The site on this target is a helical surface with few greasy handholds. Glutamines, small residues and an occasional leucine share it with several arginines and a few acids, and a short valine-proline loop sits at one edge. A binder has to cover the flat, small-residue patches closely while giving the charged groups suitable partners. The target is a 4-oxalocrotonate tautomerase-like domain-containing protein from Gammaproteobacteria. All structures and binding outcomes here are computed; none has been measured at the bench.

Target sequence: MPVIKIQHSGEPLANDTCSALQQQVTGLIHRVLGKAVPVTAVLISSQPNRQWSVGGDAITHHQSVLMEIYITSGTNSEDEKRLMISEAHSLLEARLGPLVEASYVVIQELAPTDWGYAGVTQEERRRRKAQT

The binder is a nanobody, a single antibody domain that reaches its target mainly through three loops, CDR1, CDR2 and CDR3. Numbering runs sequentially along each chain as shown, not by an antibody scheme.

Starting nanobody: QVQLQESGGGLVQPGGSLRLSCAASGFTSSIFVMRWYRQAPGEEREFVAFIWIDYDYTNYADSVKGRFTISRDNGKNTLYLQMNSLKPEDTAVYFCVALSLSGLDSWGQGTQVTVSS

A model of the two together, with the target as the first chain:
């Protein structure tokens, strides 16, 4: 099930903002990509502006963001991924304020044999469901 | 826009019960999570419980597990918090909060709960 990592420039988010963003991202992943809520993990971290550059220059007045979405290959269509990227960017802008153009939402697709949760690969979970 | 109005607060003795209500109006179809928070005088706001609107999943702060129950009506426009076995440390202003998949949180005005002899 999905893992989402969010890194943003600037100061760490306040606790209530962080919690709200984590639930909103989980909600988007569920409604747009069809993933199960209880096993969707969202990690949020920040980097000081001087440690984040665009075009070789440190970030100054707008924030930048890198959001990585890890999902199993072959479980989402091109259209679902397009919508997820668009909606995620809009959500990040609402929570973080204006974003520089060089702000990224990356979908990383993993073979079902190559990842899992609670010590069980996604391929093994698929096989167990097929054995009803 | 979503507007939230809490009700049902009051004075109750230790061991007693109250049920809080939160009425939502406006663009309520966009709400996917609702929460209860509380804040005692001089303290930071504390998470109490949440419920997912379209996915019947709930969770609670450890301090209230087994005593409080979050629920909602069939119309999905009213949120409840059933509070049982109330303790003096439950004394606070209780806030209803709504999350939509875009934009910022909506907060109610709060309702006072006082647990004392």
């Amino acid at each position: 099930m999905p893992v989402i990592k969010i890194q943003h420039s600037g100061e760490p988010l306040a606790n209530d903002t962080c919690s709200a963003l984590q639930q909103q991202v989980t909600g988007l992943i569920h409604r747009v990509l069809g993933k199960a809520v209880p096993v969707t993990a969202v990690l949020i971290s920040s980097q000081p502006n001087r440690q984040w550059s665009v075009g070789g220059d440190a970030i100054t007045h707008h924030q930048s963001v890198l959001m990585e979405i890890y999902i199993t290959s072959g479980t989402n269509s091109e259209d679902e991924k397009r919508l997820m990227i668009s909606e995620a960017h809009s959500l990040l802008e609402a929570r973080l304020g204006p974003l520089v153009e060089a702000s990224y939402v990356v979908i990383q697709e993993l073979a079902p044999t190559d990842w899992g949760y609670a010590g069980v690969t996604q391929e093994e979970r698929r096989r167990r469901k097929a054995q009803t | 826009q979503v507007q939230l109005q809490e009700s049902g607060g009051g004075l109750v003795q230790p061991g007693g019960s109250l049920r809080l209500s939160c009425a939502a109006s406006g663009f309520t179809s966009s709400i996917f999570v609702m929460r209860w928070y509380r804040q005692a005088p001089g303290e930071e706001r504390e998470f109490v419980a949440f419920i997912w609107i379209d996915y019947d999943y709930t969770n609670y702060a450890d301090s209230v597990k087994g005593r409080f129950t979050i629920s909602r009506d069939n119309g999905k426009n009213t949120l409840y918090l059933q509070m049982n076995s109330l303790k003096p440390e439950d004394t606070a202003v209780y806030f209803c909060v709504a999350l939509s998949l875009s934009g910022l949180d909506s907060w109610g005005q709060g309702t006072q709960v006082t647990v004392s002899s």

Round 1 tries F32L + I53V + L101I. In CDR1, the binder's Phe32 lies on the target's Gln23, Gln24 and Gly27. Ile53, in CDR2, has no steady contact, and Leu101, in CDR3, packs against the target's Gly27, Leu28 and Arg31. The trio is predicted to rank better than the starting design, and all three replacements are carried forward. Leu32 now covers Gln24, Gly27 and Arg31, Val53 grazes Arg31, and Ile101 keeps only its Arg31 contact. The backbones of the binder's Ser29 and Ile31 also gain hydrogen bonds to Arg31. Perhaps the smaller side chain at 32 lets CDR1 settle nearer that arginine, but the three changes arrive together and can't be credited separately.

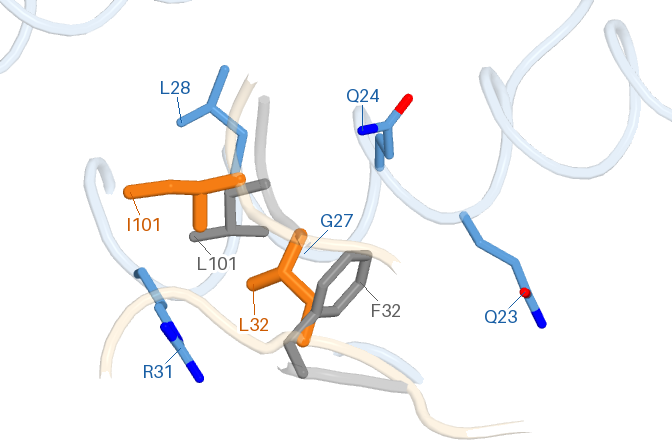
F32L and L101I in close-up, with the old side chains gray, the new ones orange, and the target's Gln23, Gln24, Gly27, Leu28 and Arg31 blue. Each close-up shows one of several predicted models, with close polar atoms joined by dashes; only those that persist from model to model count as bonds in the text.

Round 2 makes a single replacement in CDR3, L99P. Leu99 rests on the target's Ala20, Gln23 and Gln24, a greasy side chain over a small residue and the carbon chains of two glutamines. With proline there, the design ranks far worse in the prediction, and the working design stays as it was. The model no longer settles on a dependable binding arrangement, so there are no new contacts to read. Proline is smaller than leucine and stiffens the backbone, which probably costs both the packing and the loop's shape.

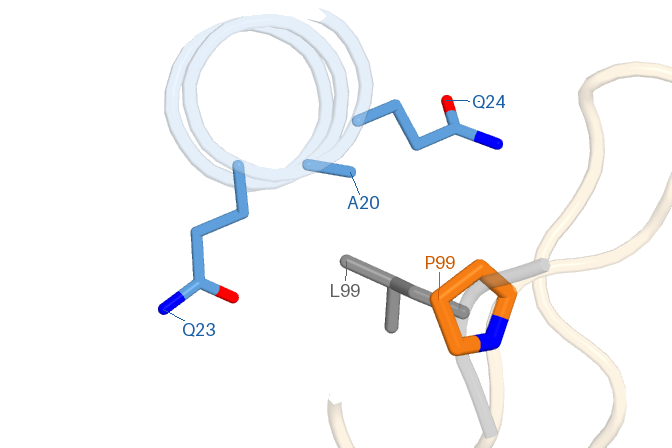
L99P, with the variant laid onto the earlier design's pose, beside the target's Ala20, Gln23 and Gln24.

Round 3 turns to CDR1 with S29Y. Ser29 meets the target through its backbone, which hydrogen-bonds to Arg31. Exchanging this small side chain for a large aromatic one leaves the predicted ranking about the same, and the replacement is not kept. Tyr29 makes the same backbone hydrogen bond and adds no other contact. That is a likely reason for the standstill: the part of the residue doing the work hasn't changed.

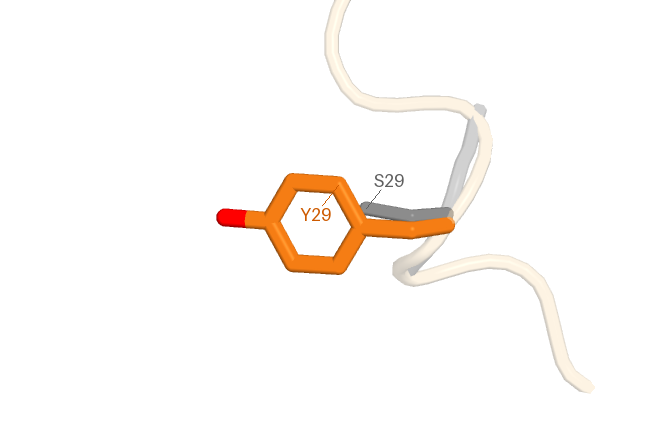
S29Y in close-up, with no target residue close enough to be drawn.

Round 4 combines S29N + Y55S + G103F. Ser29 again offers its backbone to Arg31. Tyr55, in CDR2, packs on the target's loop residues Val37 and Pro38, while Gly103, in CDR3, gives a backbone hydrogen bond to Gln24. Together the replacements rank far worse by prediction, and none is carried forward. No reliable pose emerges. Serine is too small to replace tyrosine's cover over the valine and proline, and phenylalanine adds bulk where glycine had none; either could plausibly do the harm, and the round can't say which does.

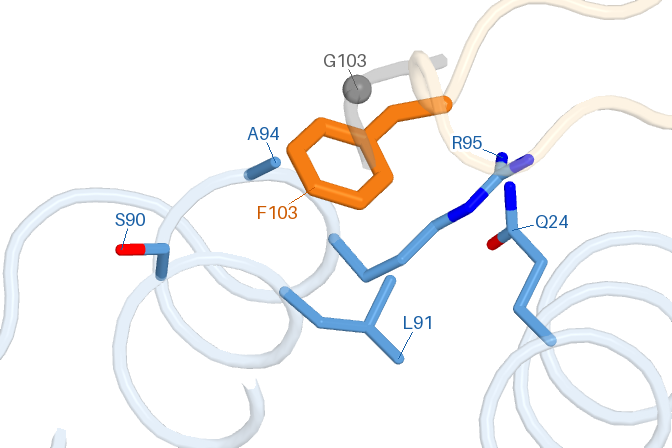
G103F in close-up, with the target's Gln24, Ser90, Leu91, Ala94 and Arg95.

Round 5 stays in CDR3 with L99D + I101L. Leu99 is still seated on Ala20, Gln23 and Gln24, and Ile101 packs on Arg31. The pair is expected to bind far less well: it ranks far worse, and the working design stands. Once more the model finds no trustworthy arrangement. Aspartate at 99 would replace a greasy contact with a charge facing an alanine and two neutral glutamines, which is a likely source of trouble, though I101L comes along with it.

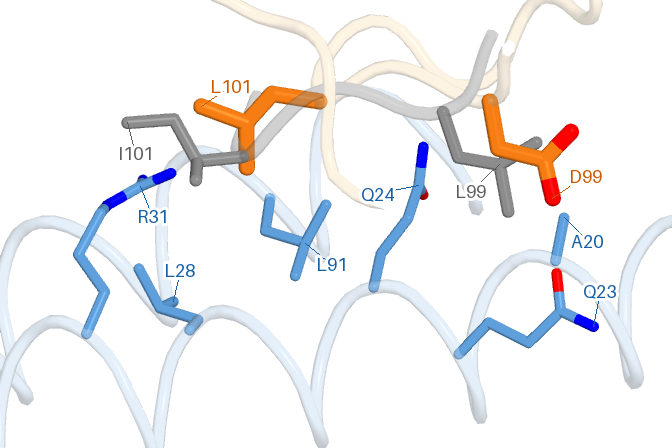
L99D and I101L in close-up, with the target's Ala20, Gln23, Gln24, Leu28, Arg31 and Leu91.

Round 6 pairs R35Y + L104F. The binder's Arg35, in CDR1, hydrogen-bonds to the target's Ser19 and Gln23, and Leu104, in CDR3, packs on Arg95. Both positions become aromatic, and the predicted result ranks far worse, so neither replacement is kept. The binding pose is lost. Tyrosine is shorter than arginine and carries no positive charge, so it may not serve the same polar neighbors, but L104F can't be cleared of blame.

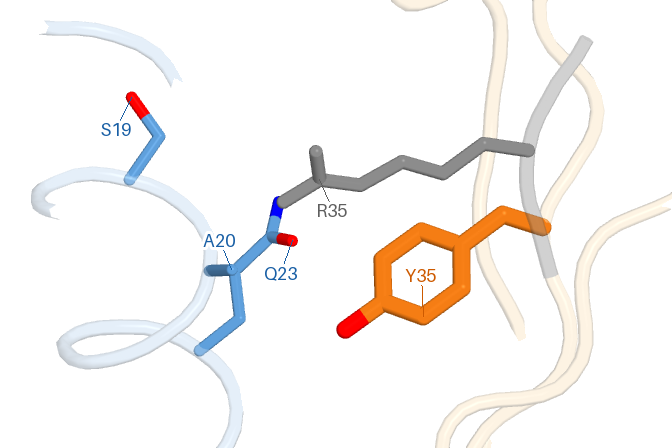
R35Y in close-up, with the target's Ser19, Ala20 and Gln23.

Round 7 is a lone replacement in CDR2, W52F. Trp52 spreads over the target's Gln23, Thr26, Gly27 and Val37. Trading it for the smaller phenylalanine ranks better in the prediction, and W52F joins the working design. Phe52 touches the same four residues. Elsewhere, Arg35 gains a salt bridge with the target's Asp16, the binder's Tyr37 a hydrogen bond to it, and Leu32 a contact with Leu28; Gly103 loses its hydrogen bond to Gln24, and Leu104 its packing on Arg95. A slimmer aromatic ring seems to keep the cover while letting the rest of the interface shift toward Asp16.

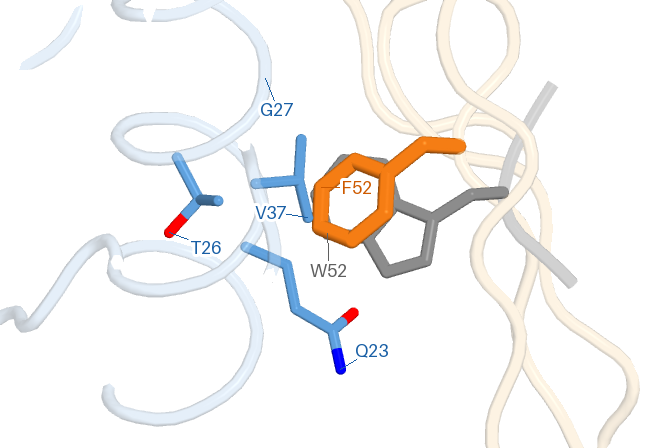
W52F in close-up, with the target's Gln23, Thr26, Gly27 and Val37.

Round 8 tests a charge in CDR2 with D54S. Asp54 forms a salt bridge with the target's Arg31, and its backbone hydrogen-bonds to His30. The serine version is predicted to rank worse, and aspartate stays. Ser54 retains the backbone bond to His30 but has no salt bridge. Because this is the only replacement, the lost negative charge opposite Arg31 is the natural explanation.

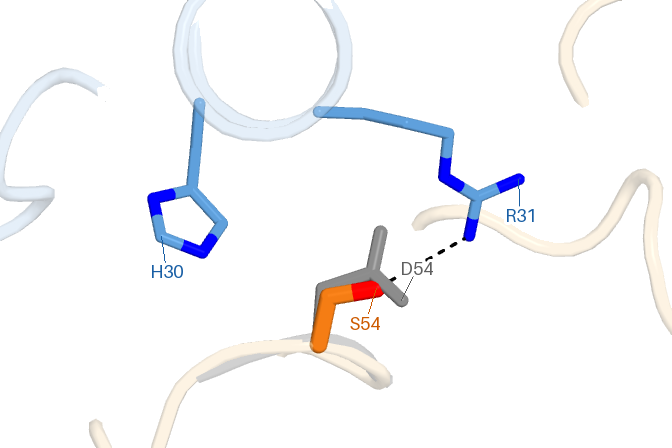
D54S in close-up, with the target's His30 and Arg31.

Round 9 reshuffles greasy side chains: L32V + V53L + L99I. Leu32 covers Gln24, Gly27, Leu28 and Arg31, Val53 only brushes Arg31, and Leu99 sits on Ala20 and Gln24. The trio ranks worse by prediction and is dropped. Val32 keeps Gly27 and Arg31 only, and Leu53 finds no steady partner. Ile99 holds its contacts and adds Gln23. Further off, the links from Arg35 and Tyr37 to Asp16 vanish, as does Asp54's backbone bond to His30. Valine's smaller reach at 32 may contribute, but the three effects can't be separated.

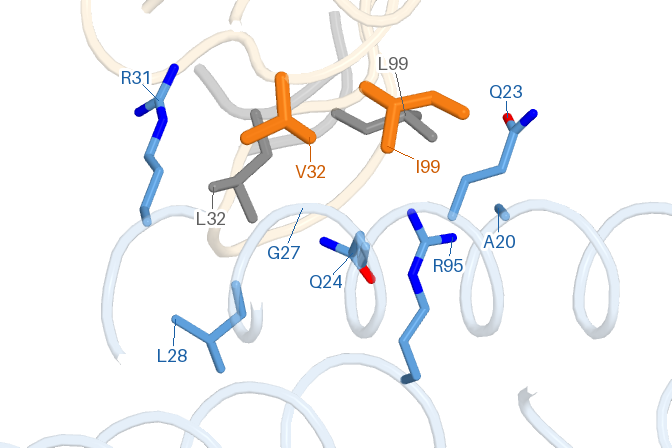
L32V and L99I in close-up, with the target's Ala20, Gln23, Gln24, Gly27, Leu28, Arg31 and Arg95.

Round 10 changes two neighbors in CDR1, I31Y + L32D. Ile31 hydrogen-bonds to Arg31 through its backbone, and Leu32 has the broad greasy contact just described. The computed outcome ranks far worse, leaving the working design in place. Tyr31 has no steady contact, and Asp32 reaches only Gln24, by a hydrogen bond and some packing. The backbone bonds from 29 and 31 to Arg31 are gone, and so is Arg35's salt bridge with Asp16. A small charged side chain probably can't replace leucine's cover, though the share owed to I31Y is unknown.

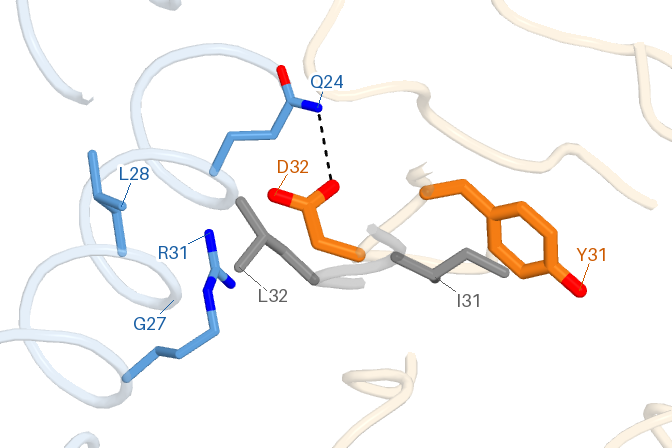
I31Y and L32D in close-up, with the target's Gln24, Gly27, Leu28 and Arg31.

Round 11 brings I31M + R35I. Ile31 still gives its backbone to Arg31, while Arg35 pairs with Asp16 and hydrogen-bonds to Ser19 and Gln23. This combination also ranks far worse in the prediction, and nothing is carried forward. No dependable pose remains. Isoleucine can neither pair with an acid nor hydrogen-bond through its side chain, so losing Arg35 is a reasonable suspect, with I31M unresolved.

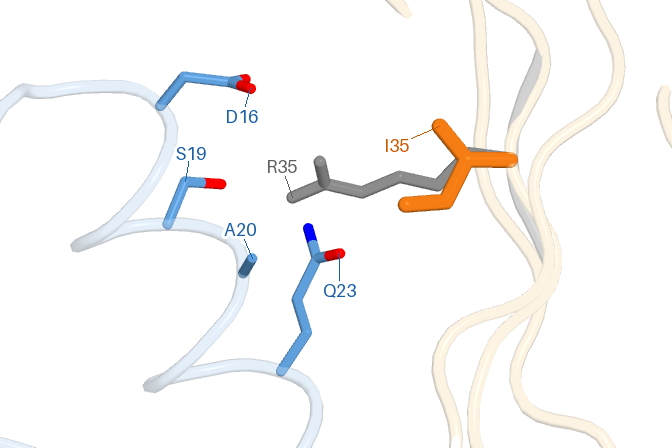
R35I, with the variant laid onto the earlier design's pose, beside the target's Asp16, Ser19, Ala20 and Gln23.

Round 12 groups D54S + S100H + G103D. Asp54 holds Arg31 and His30 as before. Ser100, in CDR3, hydrogen-bonds to Gln24 through its backbone, and Gly103 lies lightly against Gln24, Leu91, Ala94 and Arg95. The set is predicted to rank far worse and is set aside, with its pose no longer reliable. D54S alone, on this same working design, ranks worse but not far worse, so the deeper fall probably involves the CDR3 replacements. Both put larger side chains into a closely fitted stretch.

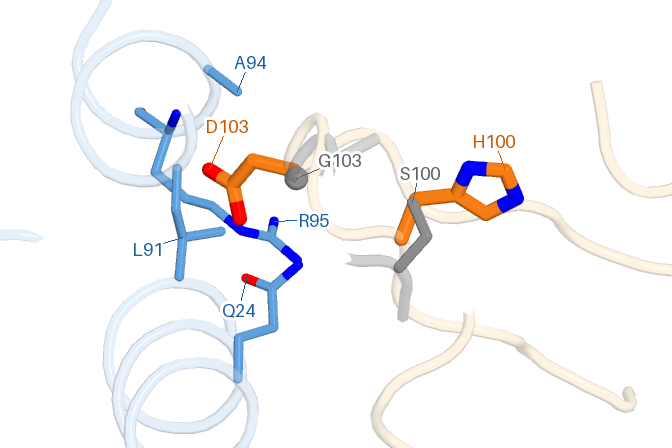
S100H and G103D, with the variant laid onto the earlier design's pose, beside the target's Gln24, Leu91, Ala94 and Arg95.

Round 13 offers Arg31 an aromatic partner instead of an acid, with D54W + I101V. Asp54 makes the salt bridge, and Ile101 has only light contact with Leu28, Arg31, Glu87 and Leu91. The pair ranks worse by prediction, and the working design is unchanged. Trp54 does pack on Arg31 and keeps the backbone bond to His30, while Val101 loses touch with Glu87. Ile31's backbone bond to Arg31 disappears too. Packing on the arginine apparently doesn't make up for the missing negative charge, if position 54 is what decides the result.

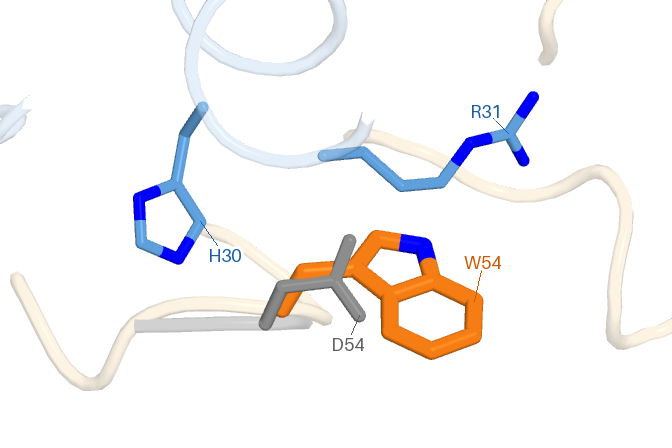
D54W in close-up, with the target's His30 and Arg31.

Round 14 joins S29Y + R35M + Y55L. Ser29 uses its backbone on Arg31, Arg35 serves Asp16, Ser19 and Gln23, and Tyr55 packs on His30, Ala36, Val37 and Pro38. The modelled binding suffers heavily: the trio ranks far worse and is not kept. Tyr29 preserves its backbone bond, but Met35 merely grazes Gln23, and Leu55 keeps His30 and Val37 while losing Ala36 and Pro38. Since S29Y alone made little difference in an earlier working design, suspicion falls on the other two, most simply on the loss of arginine's charge beside Asp16.

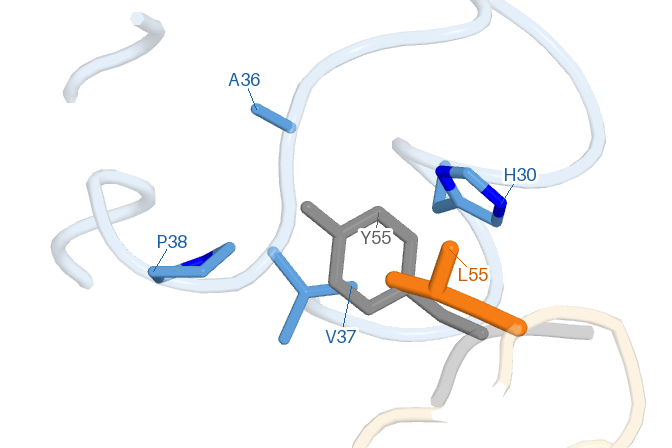
Y55L in close-up, with the target's His30, Ala36, Val37 and Pro38.

Round 15 makes two modest replacements, T58S + S100T. Thr58, in CDR2, has no steady target contact, and Ser100 hydrogen-bonds to Gln24 through its backbone. The pair is predicted to rank better, and both enter the working design. Ser58 still touches nothing steadily, and Thr100 repeats the same backbone bond. Ile101 gains packing on Leu28, while the binder's Tyr57 gives up Val37 and Pro38. These contacts don't explain the gain, nor do they show which replacement matters.

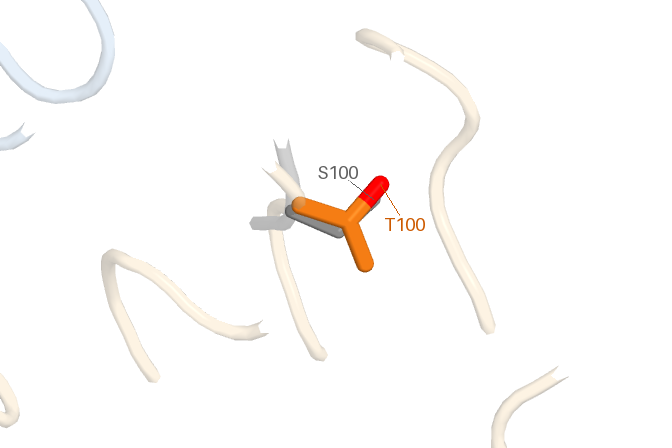
S100T in close-up, with no target residue close enough to be drawn.

Round 16 proposes T100I + D105K in CDR3. Thr100 supplies the backbone bond to Gln24, and Asp105 forms a salt bridge with the target's Arg95. The double replacement ranks far worse in the prediction, and the working design keeps both original residues. The model finds no dependable pose. Lysine would set a positive charge against a positive arginine, a likely cause of repulsion, although T100I may add to the damage.

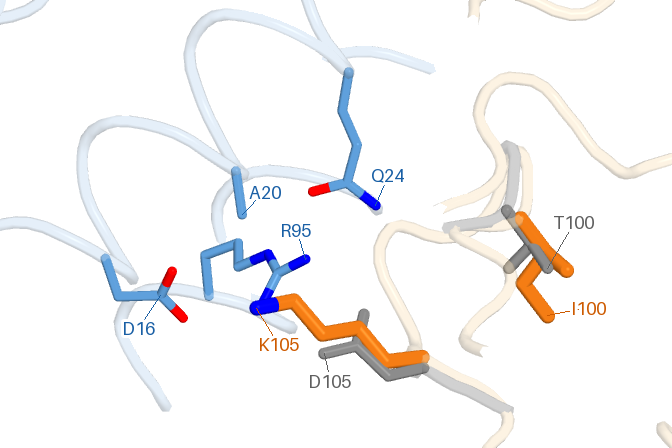
T100I and D105K, with the variant laid onto the earlier design's pose, beside the target's Asp16, Ala20, Gln24 and Arg95.

The best design overall is therefore the one reached in round 15, carrying F32L + W52F + I53V + T58S + S100T + L101I. It is predicted to rank far better than the starting nanobody.

Best design: QVQLQESGGGLVQPGGSLRLSCAASGFTSSILVMRWYRQAPGEEREFVAFIFVDYDYSNYADSVKGRFTISRDNGKNTLYLQMNSLKPEDTAVYFCVALTISGLDSWGQGTQVTVSS

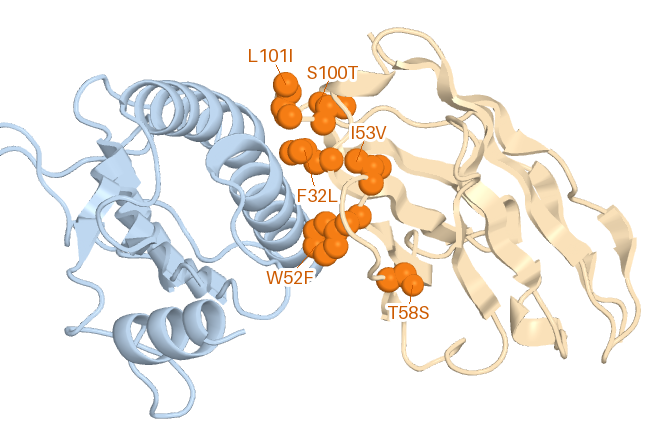
The whole final complex, with the target in pale blue, the binder in pale orange, and the side chains that differ from the start as orange spheres.

What the predictions favor is a binder that matches charges at the edges and packs neatly between them. Asp54 should stay acidic to face the target's Arg31; serine alone ranks worse there, and tryptophan does so in company. Asp105 plays the same part for Arg95, and the one lysine tried fails alongside T100I. Arg35 suits Asp16, Ser19 and Gln23, and every group that replaces it ranks far worse, though it is never changed alone.

Between these charges, the helix favors greasy side chains of the right size. Position 52 wants an aromatic, with phenylalanine preferred to tryptophan. Leucine is the best choice seen at 99, where proline alone is ruinous and aspartate fails in a pair. Leucine also looks best at 32, though only from grouped replacements. Tyr55 covers the valine-proline loop, and both groups that remove it fall far behind.

Some positions work through their backbone. Position 29 tolerates tyrosine, while Ile31 and Gly103 are best left alone, since every group that alters them ranks far worse. Threonine at 100 is favored, with its own share of the gain unproven. The things to avoid are a lost or reversed charge opposite an arginine, a charge in the greasy patch, and added bulk in the tight turns of CDR3.